Q: The starting design is a 65-residue minibinder with this sequence: EYERLDVSIFRSRGYIAVLIYAKDDKLFQVYVNEDNLVTVYSEKTGKFYILKPEENVYDVLEKIQ

Its target is a thiol-disulfide isomerase/thioredoxin from Pseudomonadota: MAAAWRGGPLPALHLATLDGGRVHLPHDFSGRPLLVNVWASWCPPCIEEMPELDRFAREQGTEGVQVLGLALDEPDAVRAFLERVPVRYPLAIDAPGPADAGVRLGNPRGMLPYSVLVSADGRLLKQKIGPFEPGEIDRWAGP

The predicted pose of the binder on its target:
Amino acid sequence: MAAAWRGGPLPALHLATLDGGRVHLPHDFSGRPLLVNVWASWCPPCIEEMPELDRFAREQGTEGVQVLGLALDEPDAVRAFLERVPVRYPLAIDAPGPADAGVRLGNPRGMLPYSVLVSADGRLLKQKIGPFEPGEIDRWAGP
Amino acid sequence: EYERLDVSIFRSRGYIAVLIYAKDDKLFQVYVNEDNLVTVYSEKTGKFYILKPEENVYDVLEKIQ
């Protein structure tokens, strides 16, 4: 299974959501840039940056960069975590493994957090391993 | 017979992360913050553990290049 590479098309990913639905990357987000943040509820730097991601997502509105959180985790663990640390951007879930959605998004080492910026037409523009510093998201994901 | 283990160390702001592999199989992810709080995630079981070791693991890992 081919992984994404910078400048190339994102692979089609079909991911579960917490409410029993599905999300299809990149198709469901076509037309605007998308930031995908790959995380896990046990991952301390992932958790520390989530309020900043939530702030960024809220400030983007209906015309800015879309944000999707992609948990490599069990659904019940994510639900329990969100009771303590709610975020308003949408979330998808995948089971961690050697071919999980993070690997397919270009993170073969599996370090978390991992973020990608996807163009409006579904191409991988940027990759980041590690948490965003305060204010960094706006410059990294901005025009 | 021992399997070969590969170790990758990554440094990020406030954390050092260690990935442990056997060939292409990811076995553990370990995160250590500046306060020597250690999180160990097992890829095989999907469980994690939070530890505060008596020895300063963060300082030891900081010195590895």

How does the binder sit on it?

A: All structures and binding outcomes here come from computation, not from measurement. The starting design finds no well-defined place on the target, so none of its residues can be assigned a target partner.

Q: The first step is Y15I+Q29L, on the binder's second and third strands, where neither old residue has known contacts. What happens?

A: The pair is expected to reduce affinity, and the binder's position stays uncertain. An aromatic ring and a polar amide both give way to aliphatic side chains, so their effects cannot be separated. The starting design remains the incumbent, the best so far.

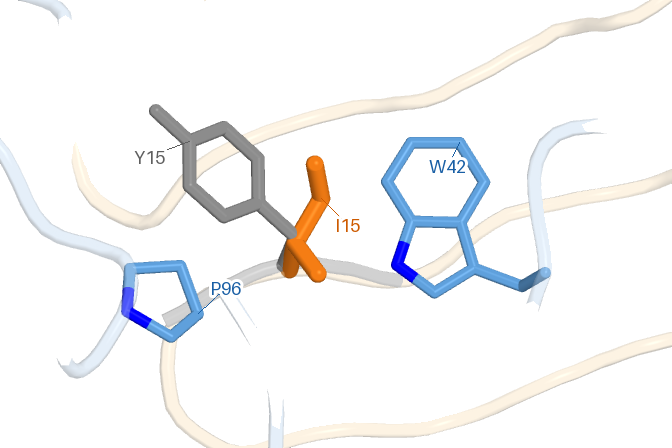
Y15I near target Trp42 and Pro96, with the old binder laid onto the new pose; in close-ups the old side chain is gray, the new one orange and target residues blue. Each close-up shows one of several predicted models, with close polar atoms joined by dashes; the discussion ignores those that don't recur across predictions.

Q: What about Y31M, which replaces an unplaced tyrosine on the third strand?

A: This is a poorer predicted binder, still without a reliable placement. Methionine is hydrophobic but lacks tyrosine's flat ring and hydroxyl, and either might matter.

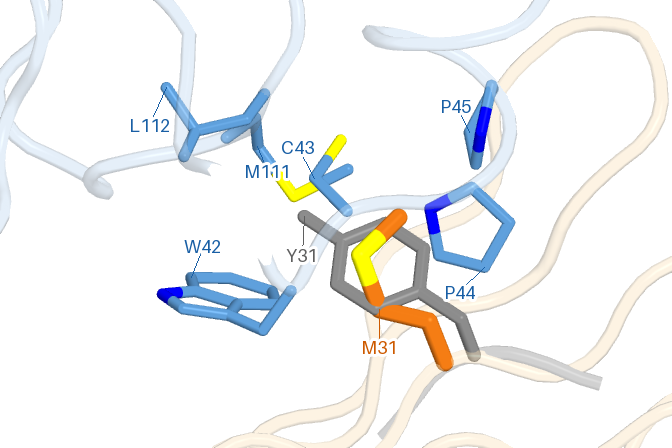
Y31M with target Trp42, Cys43, Pro44, Pro45, Met111 and Leu112.

Q: L19M+T39W alters the second and fourth strands, again with no established contacts. How does it fare?

A: Affinity is expected to fall, and no clear binding mode emerges. Tryptophan is far bulkier than threonine and methionine more flexible than leucine, but neither can be singled out.

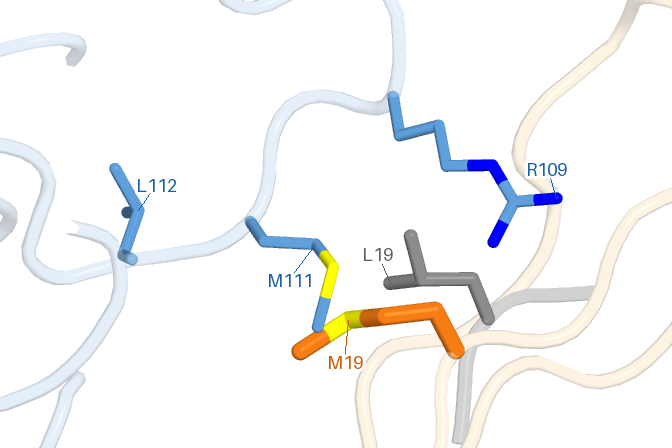
L19M with target Arg109, Met111 and Leu112.

Q: And Y15P, at the tyrosine on the second strand?

A: It makes a poorer predicted binder that remains unanchored. Proline removes the aromatic ring and also a backbone NH used in strand pairing, so the sheet itself may suffer.

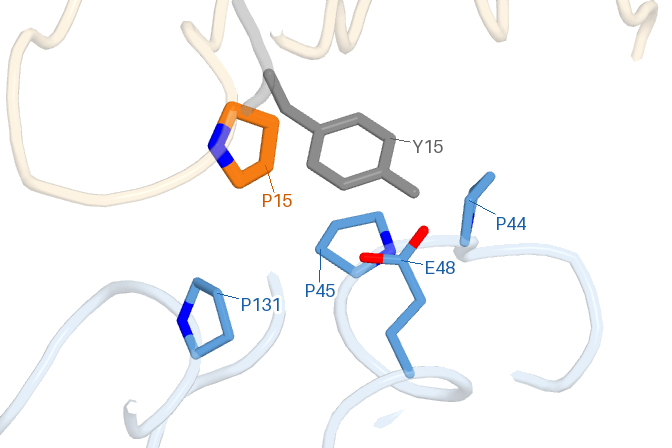
Y15P with target Pro44, Pro45, Glu48 and Pro131.

Q: Q29M+E43I changes the third strand and a binder loop. Neither old residue has a defined partner. What is the result?

A: Predicted affinity is about the same. Making both positions hydrophobic does not settle the binder, and the incumbent stays.

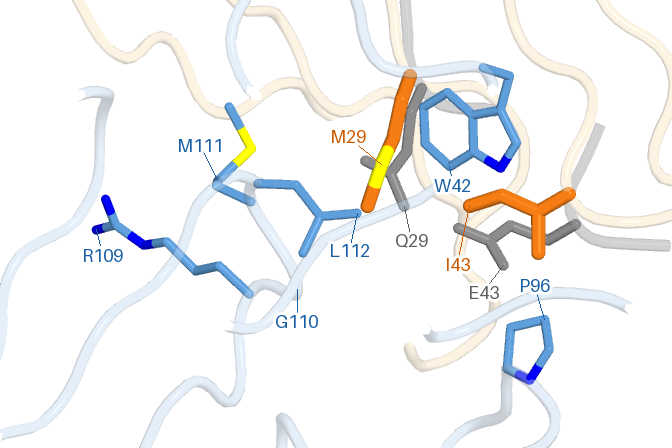
Q29M+E43I with target Trp42, Pro96 and Arg109 through Leu112.

Q: What does F10L do to the unplaced phenylalanine on the first strand?

A: It is expected to leave affinity roughly unchanged, with the placement still in doubt. Leucine keeps the position hydrophobic, which may be enough, but the substitution is not kept.

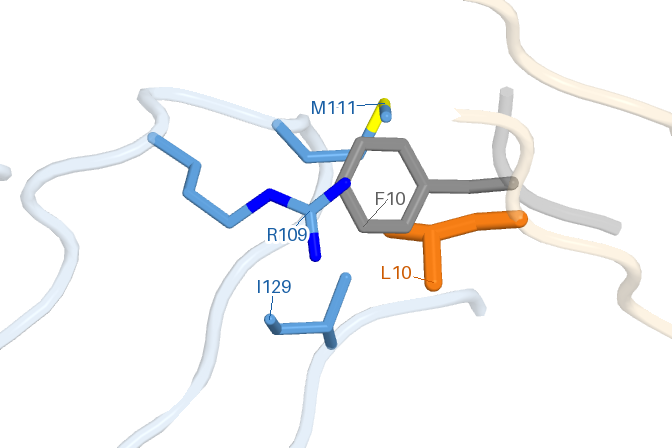
F10L with target Arg109, Met111 and Ile129.

Q: K26L+Y41L puts leucines on the third and fourth strands, replacing residues with no known partners. What follows?

A: The variant is a poorer predicted binder. It gives up a positive charge and an aromatic ring together, and there are no dependable contacts to show which matters.

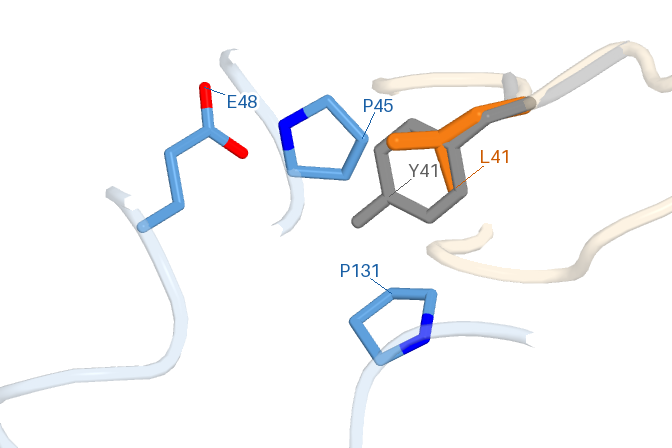
Y41L with target Pro45, Glu48 and Pro131, the old binder laid onto the new pose.

Q: How about E43K, reversing the charge of the unplaced loop glutamate?

A: That is expected to reduce affinity. The binder still has no settled position, so the cause is unclear, but simply making this residue positive does not help.

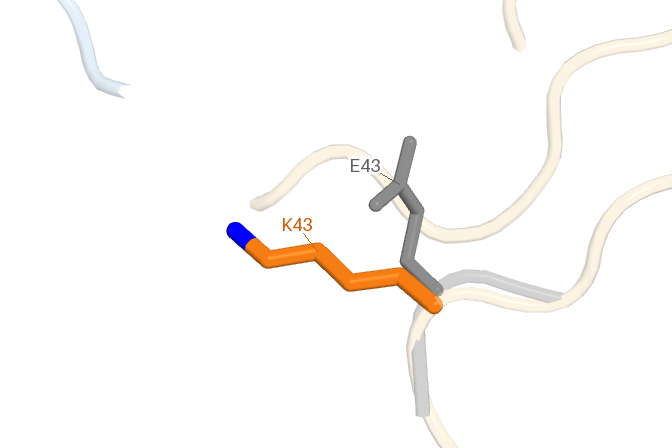
E43K, with the old binder laid onto the new pose and no target residue close enough to draw.

Q: Y15S+F48W changes two aromatics without assigned contacts, on the second and fifth strands. What comes of it?

A: A poorer predicted binder, again with uncertain docking. One side chain shrinks and the other grows. The result fits a preference for tyrosine at 15, though the tryptophan could also be responsible.

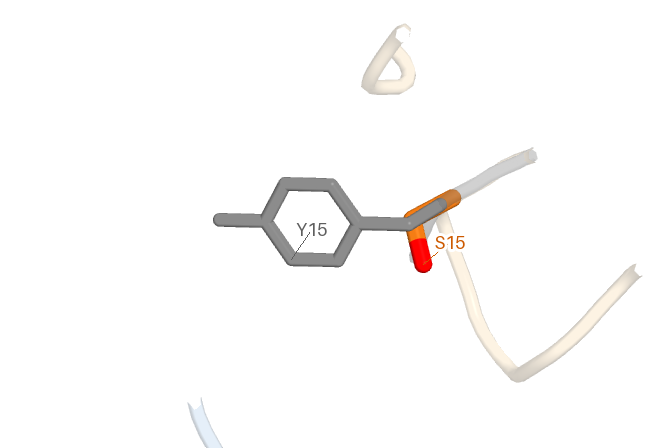
Y15S, with the old binder laid onto the new pose and no target residue close enough to draw.

Q: What about R13H, in the loop before the second strand, where arginine has no identified partner?

A: Little change in affinity is expected. Histidine is shorter and mostly uncharged, but with the binder still unplaced this says little about the position. The incumbent stands.

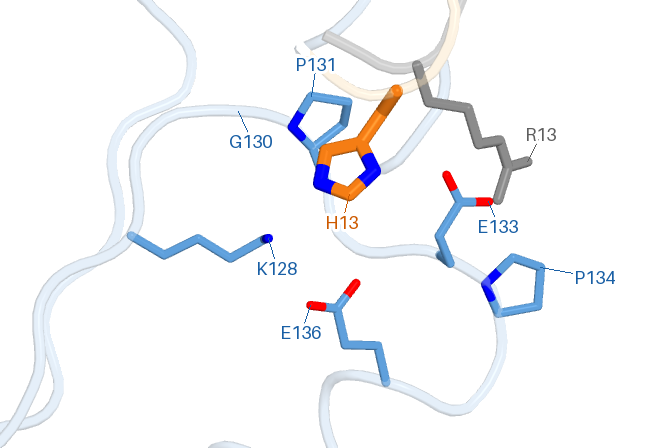
R13H with target Lys128, Gly130, Pro131, Glu133, Pro134 and Glu136.

Q: And R13K+Y15L, at those same two unplaced positions, 13 and 15?

A: Together they are expected to reduce affinity, and docking stays unresolved. Lysine preserves the charge, and every variant lacking Tyr15 has fared worse, so suspicion falls on the leucine, without proof.

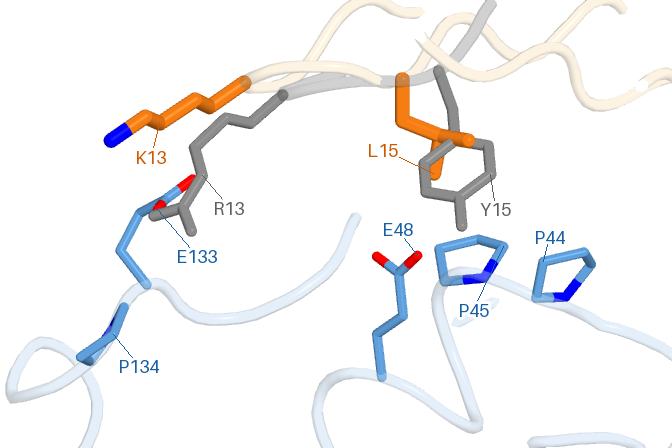
R13K+Y15L with target Pro44, Pro45, Glu48, Glu133 and Pro134.

Q: Y41I changes only the fourth-strand tyrosine, whose contacts are undefined. How does it compare?

A: It is a poorer predicted binder and no more firmly placed. As this substitution comes alone, it suggests that a branched aliphatic side chain cannot stand in for Tyr41.

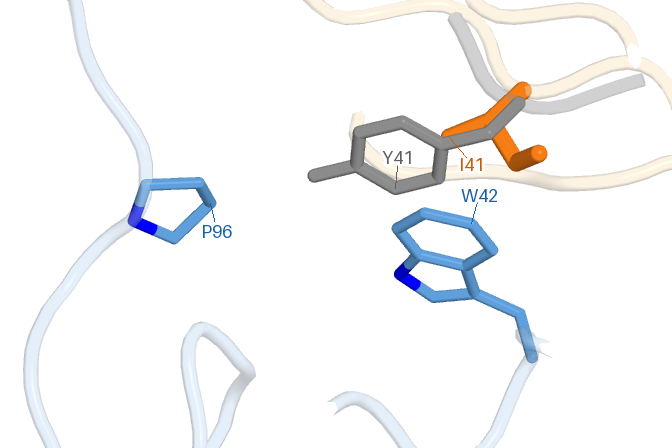
Y41I with target Trp42 and Pro96.

Q: What does E43T do at the loop glutamate, which has no known partner?

A: It is expected to enhance affinity greatly, and becomes the incumbent. The binder now adopts a well-defined pose, with its strands against target Trp42, Pro45, Met111 and their neighbours.

Thr43 itself makes no consistent contact with the target, so contacts do not explain the gain. Removing the negative charge is not a sufficient account either, since lysine did not help, nor did isoleucine alongside Q29M. A small polar residue may suit the loop's shape, but that is an inference.

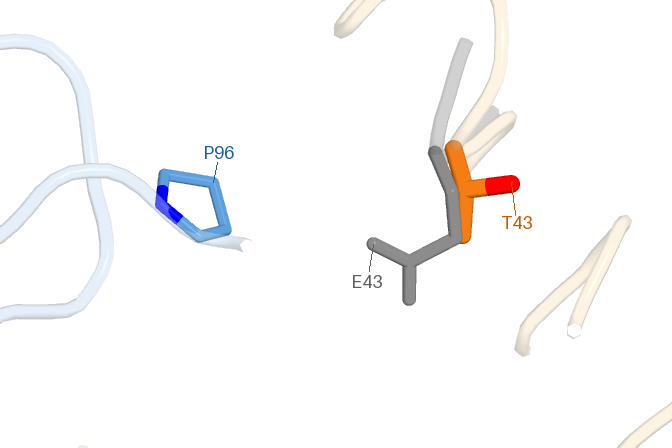
E43T with target Pro96.

Q: In this incumbent, binder Phe10 rests against target Met111 and Ile129. What happens with F10R?

A: Affinity is expected to drop sharply, and the defined pose disappears. Arginine probably brings a charge onto a nonpolar patch that cannot compensate for it. That fits the neutral result with leucine, although that comparison involved an unplaced binder.

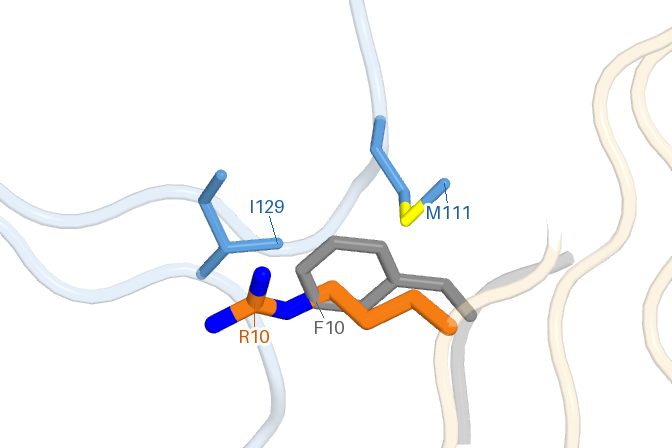
F10R with target Met111 and Ile129.

Q: Binder Tyr41 lies against target Trp42. What about Y41F?

A: It is a poorer predicted binder. Phe41 still meets Trp42, while elsewhere a hydrogen bond from binder Ser8 to target Arg109 is lost. Only a hydroxyl has been removed, so that group seems to matter, perhaps by orienting the ring, though the contacts do not show how.

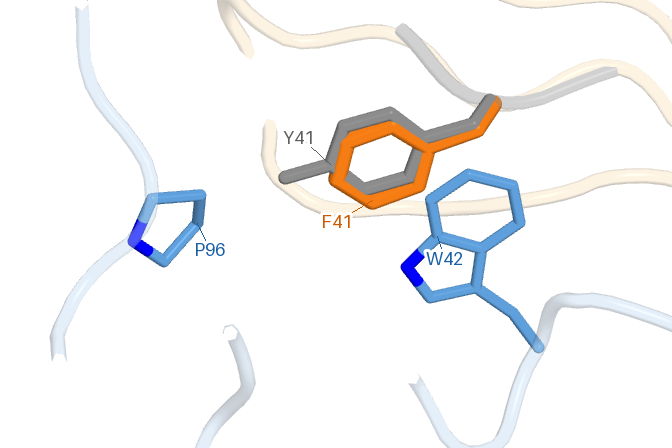
Y41F with target Trp42 and Pro96.

Q: Binder Arg13 lies against target Glu133 and forms a salt bridge with it, and Ala17, on the second strand, touches target Met111. What does R13K+A17V do?

A: The pair is expected to enhance affinity, and joins Thr43 in the new incumbent. Lys13 keeps the salt bridge without arginine's additional packing, and Val17 stays against Met111. Valine offers more nonpolar surface and favors strands, which could explain the gain, but neither substitution is isolated. The bond from binder Ser8 to target Arg109 is lost here too, so it appears dispensable.

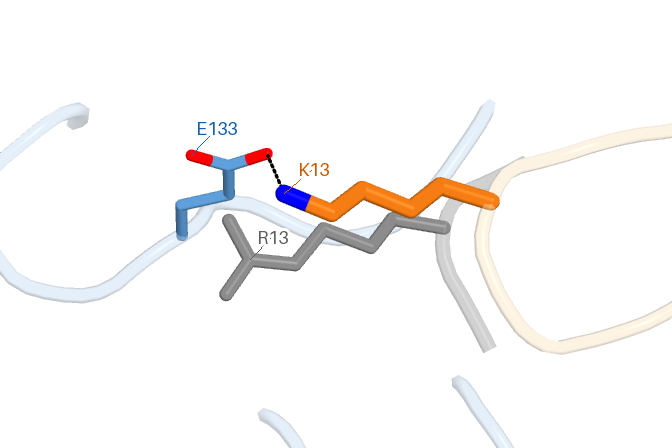
R13K with target Glu133.

Q: Binder Tyr21, on the second strand, only grazes target Arg109. How does Y21N fare?

A: It is a far poorer predicted binder and loses its stable placement. So slight a contact hardly explains that. The ring may support neighbouring binder side chains, or asparagine, which is less suited to strands, may weaken the sheet.

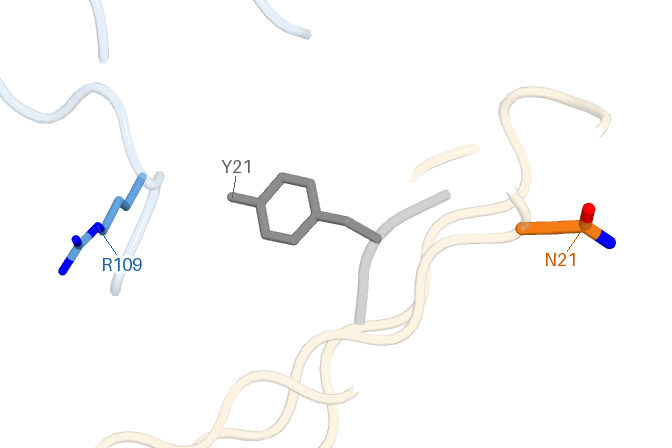
Y21N with target Arg109, the variant laid onto the earlier design's pose.

Q: Binder Tyr15 sits against target Pro45 and Pro131. What is the outcome of Y15R?

A: A large reduction in affinity is expected, and the pose becomes uncertain. Aromatic faces pair well with proline rings, an arrangement that flexible, charged arginine probably cannot reproduce. This fits the poorer results with isoleucine, proline, serine and leucine here, though only proline was tried alone.

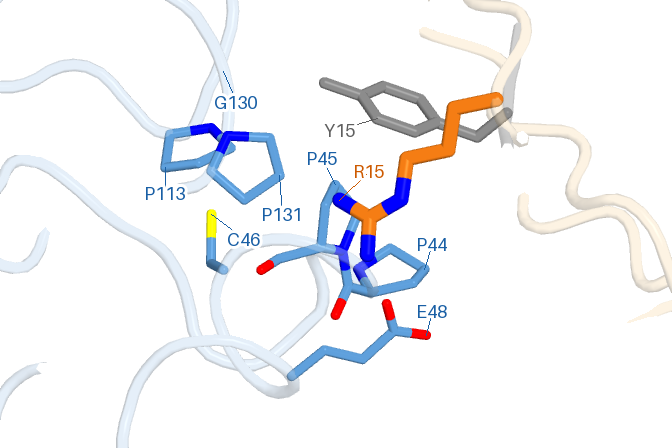
Y15R with target Pro44, Pro45, Cys46, Glu48, Pro113, Gly130 and Pro131, the variant laid onto the earlier design's pose.

Q: Which design is best overall?

A: The one carrying R13K+A17V+E43T, a far better predicted binder than the start, with a confidently modelled interface: EYERLDVSIFRSKGYIVVLIYAKDDKLFQVYVNEDNLVTVYSTKTGKFYILKPEENVYDVLEKIQ

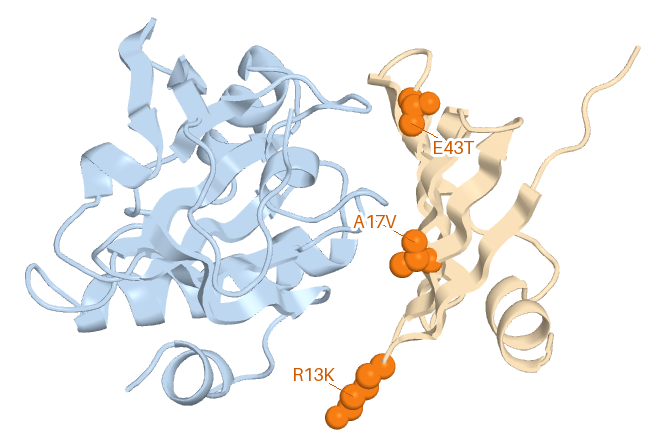
The final complex, with the target pale blue, the binder pale orange and the side chains that differ from the start as orange spheres.

Q: What does this target want from a binder?

A: The predictions favor a sheet that lays aromatic and other nonpolar side chains over two neighbouring patches. At the first, target Trp42 is met by binder Gln29, Tyr31, Tyr41 and Phe48. Tyr31 also covers target Cys43, Pro44 and Pro45, Thr39 touches target Pro44, and Tyr15 spans target Pro45 and Pro131. Tyrosine is preferred over everything tried at 15, 31 and 41.

The second patch is target Met111, which takes hydrophobic side chains from binder positions 10, 17 and 19. Phe10 and Leu19 also lie against target Arg109.

Polar contacts complete the fit. Binder Lys26, Gln29 and Tyr31 hydrogen-bond to the backbone of target Arg109, Gly110 and Leu112, respectively, and a positive residue at binder position 13 pairs with target Glu133.

The predictions argue against arginine at 10 or 15, and against trading the interface tyrosines for aliphatic residues. They also favor Tyr21 and Thr43, which have little or no contact with the target, so a residue should not be treated as free to change just because it makes few contacts.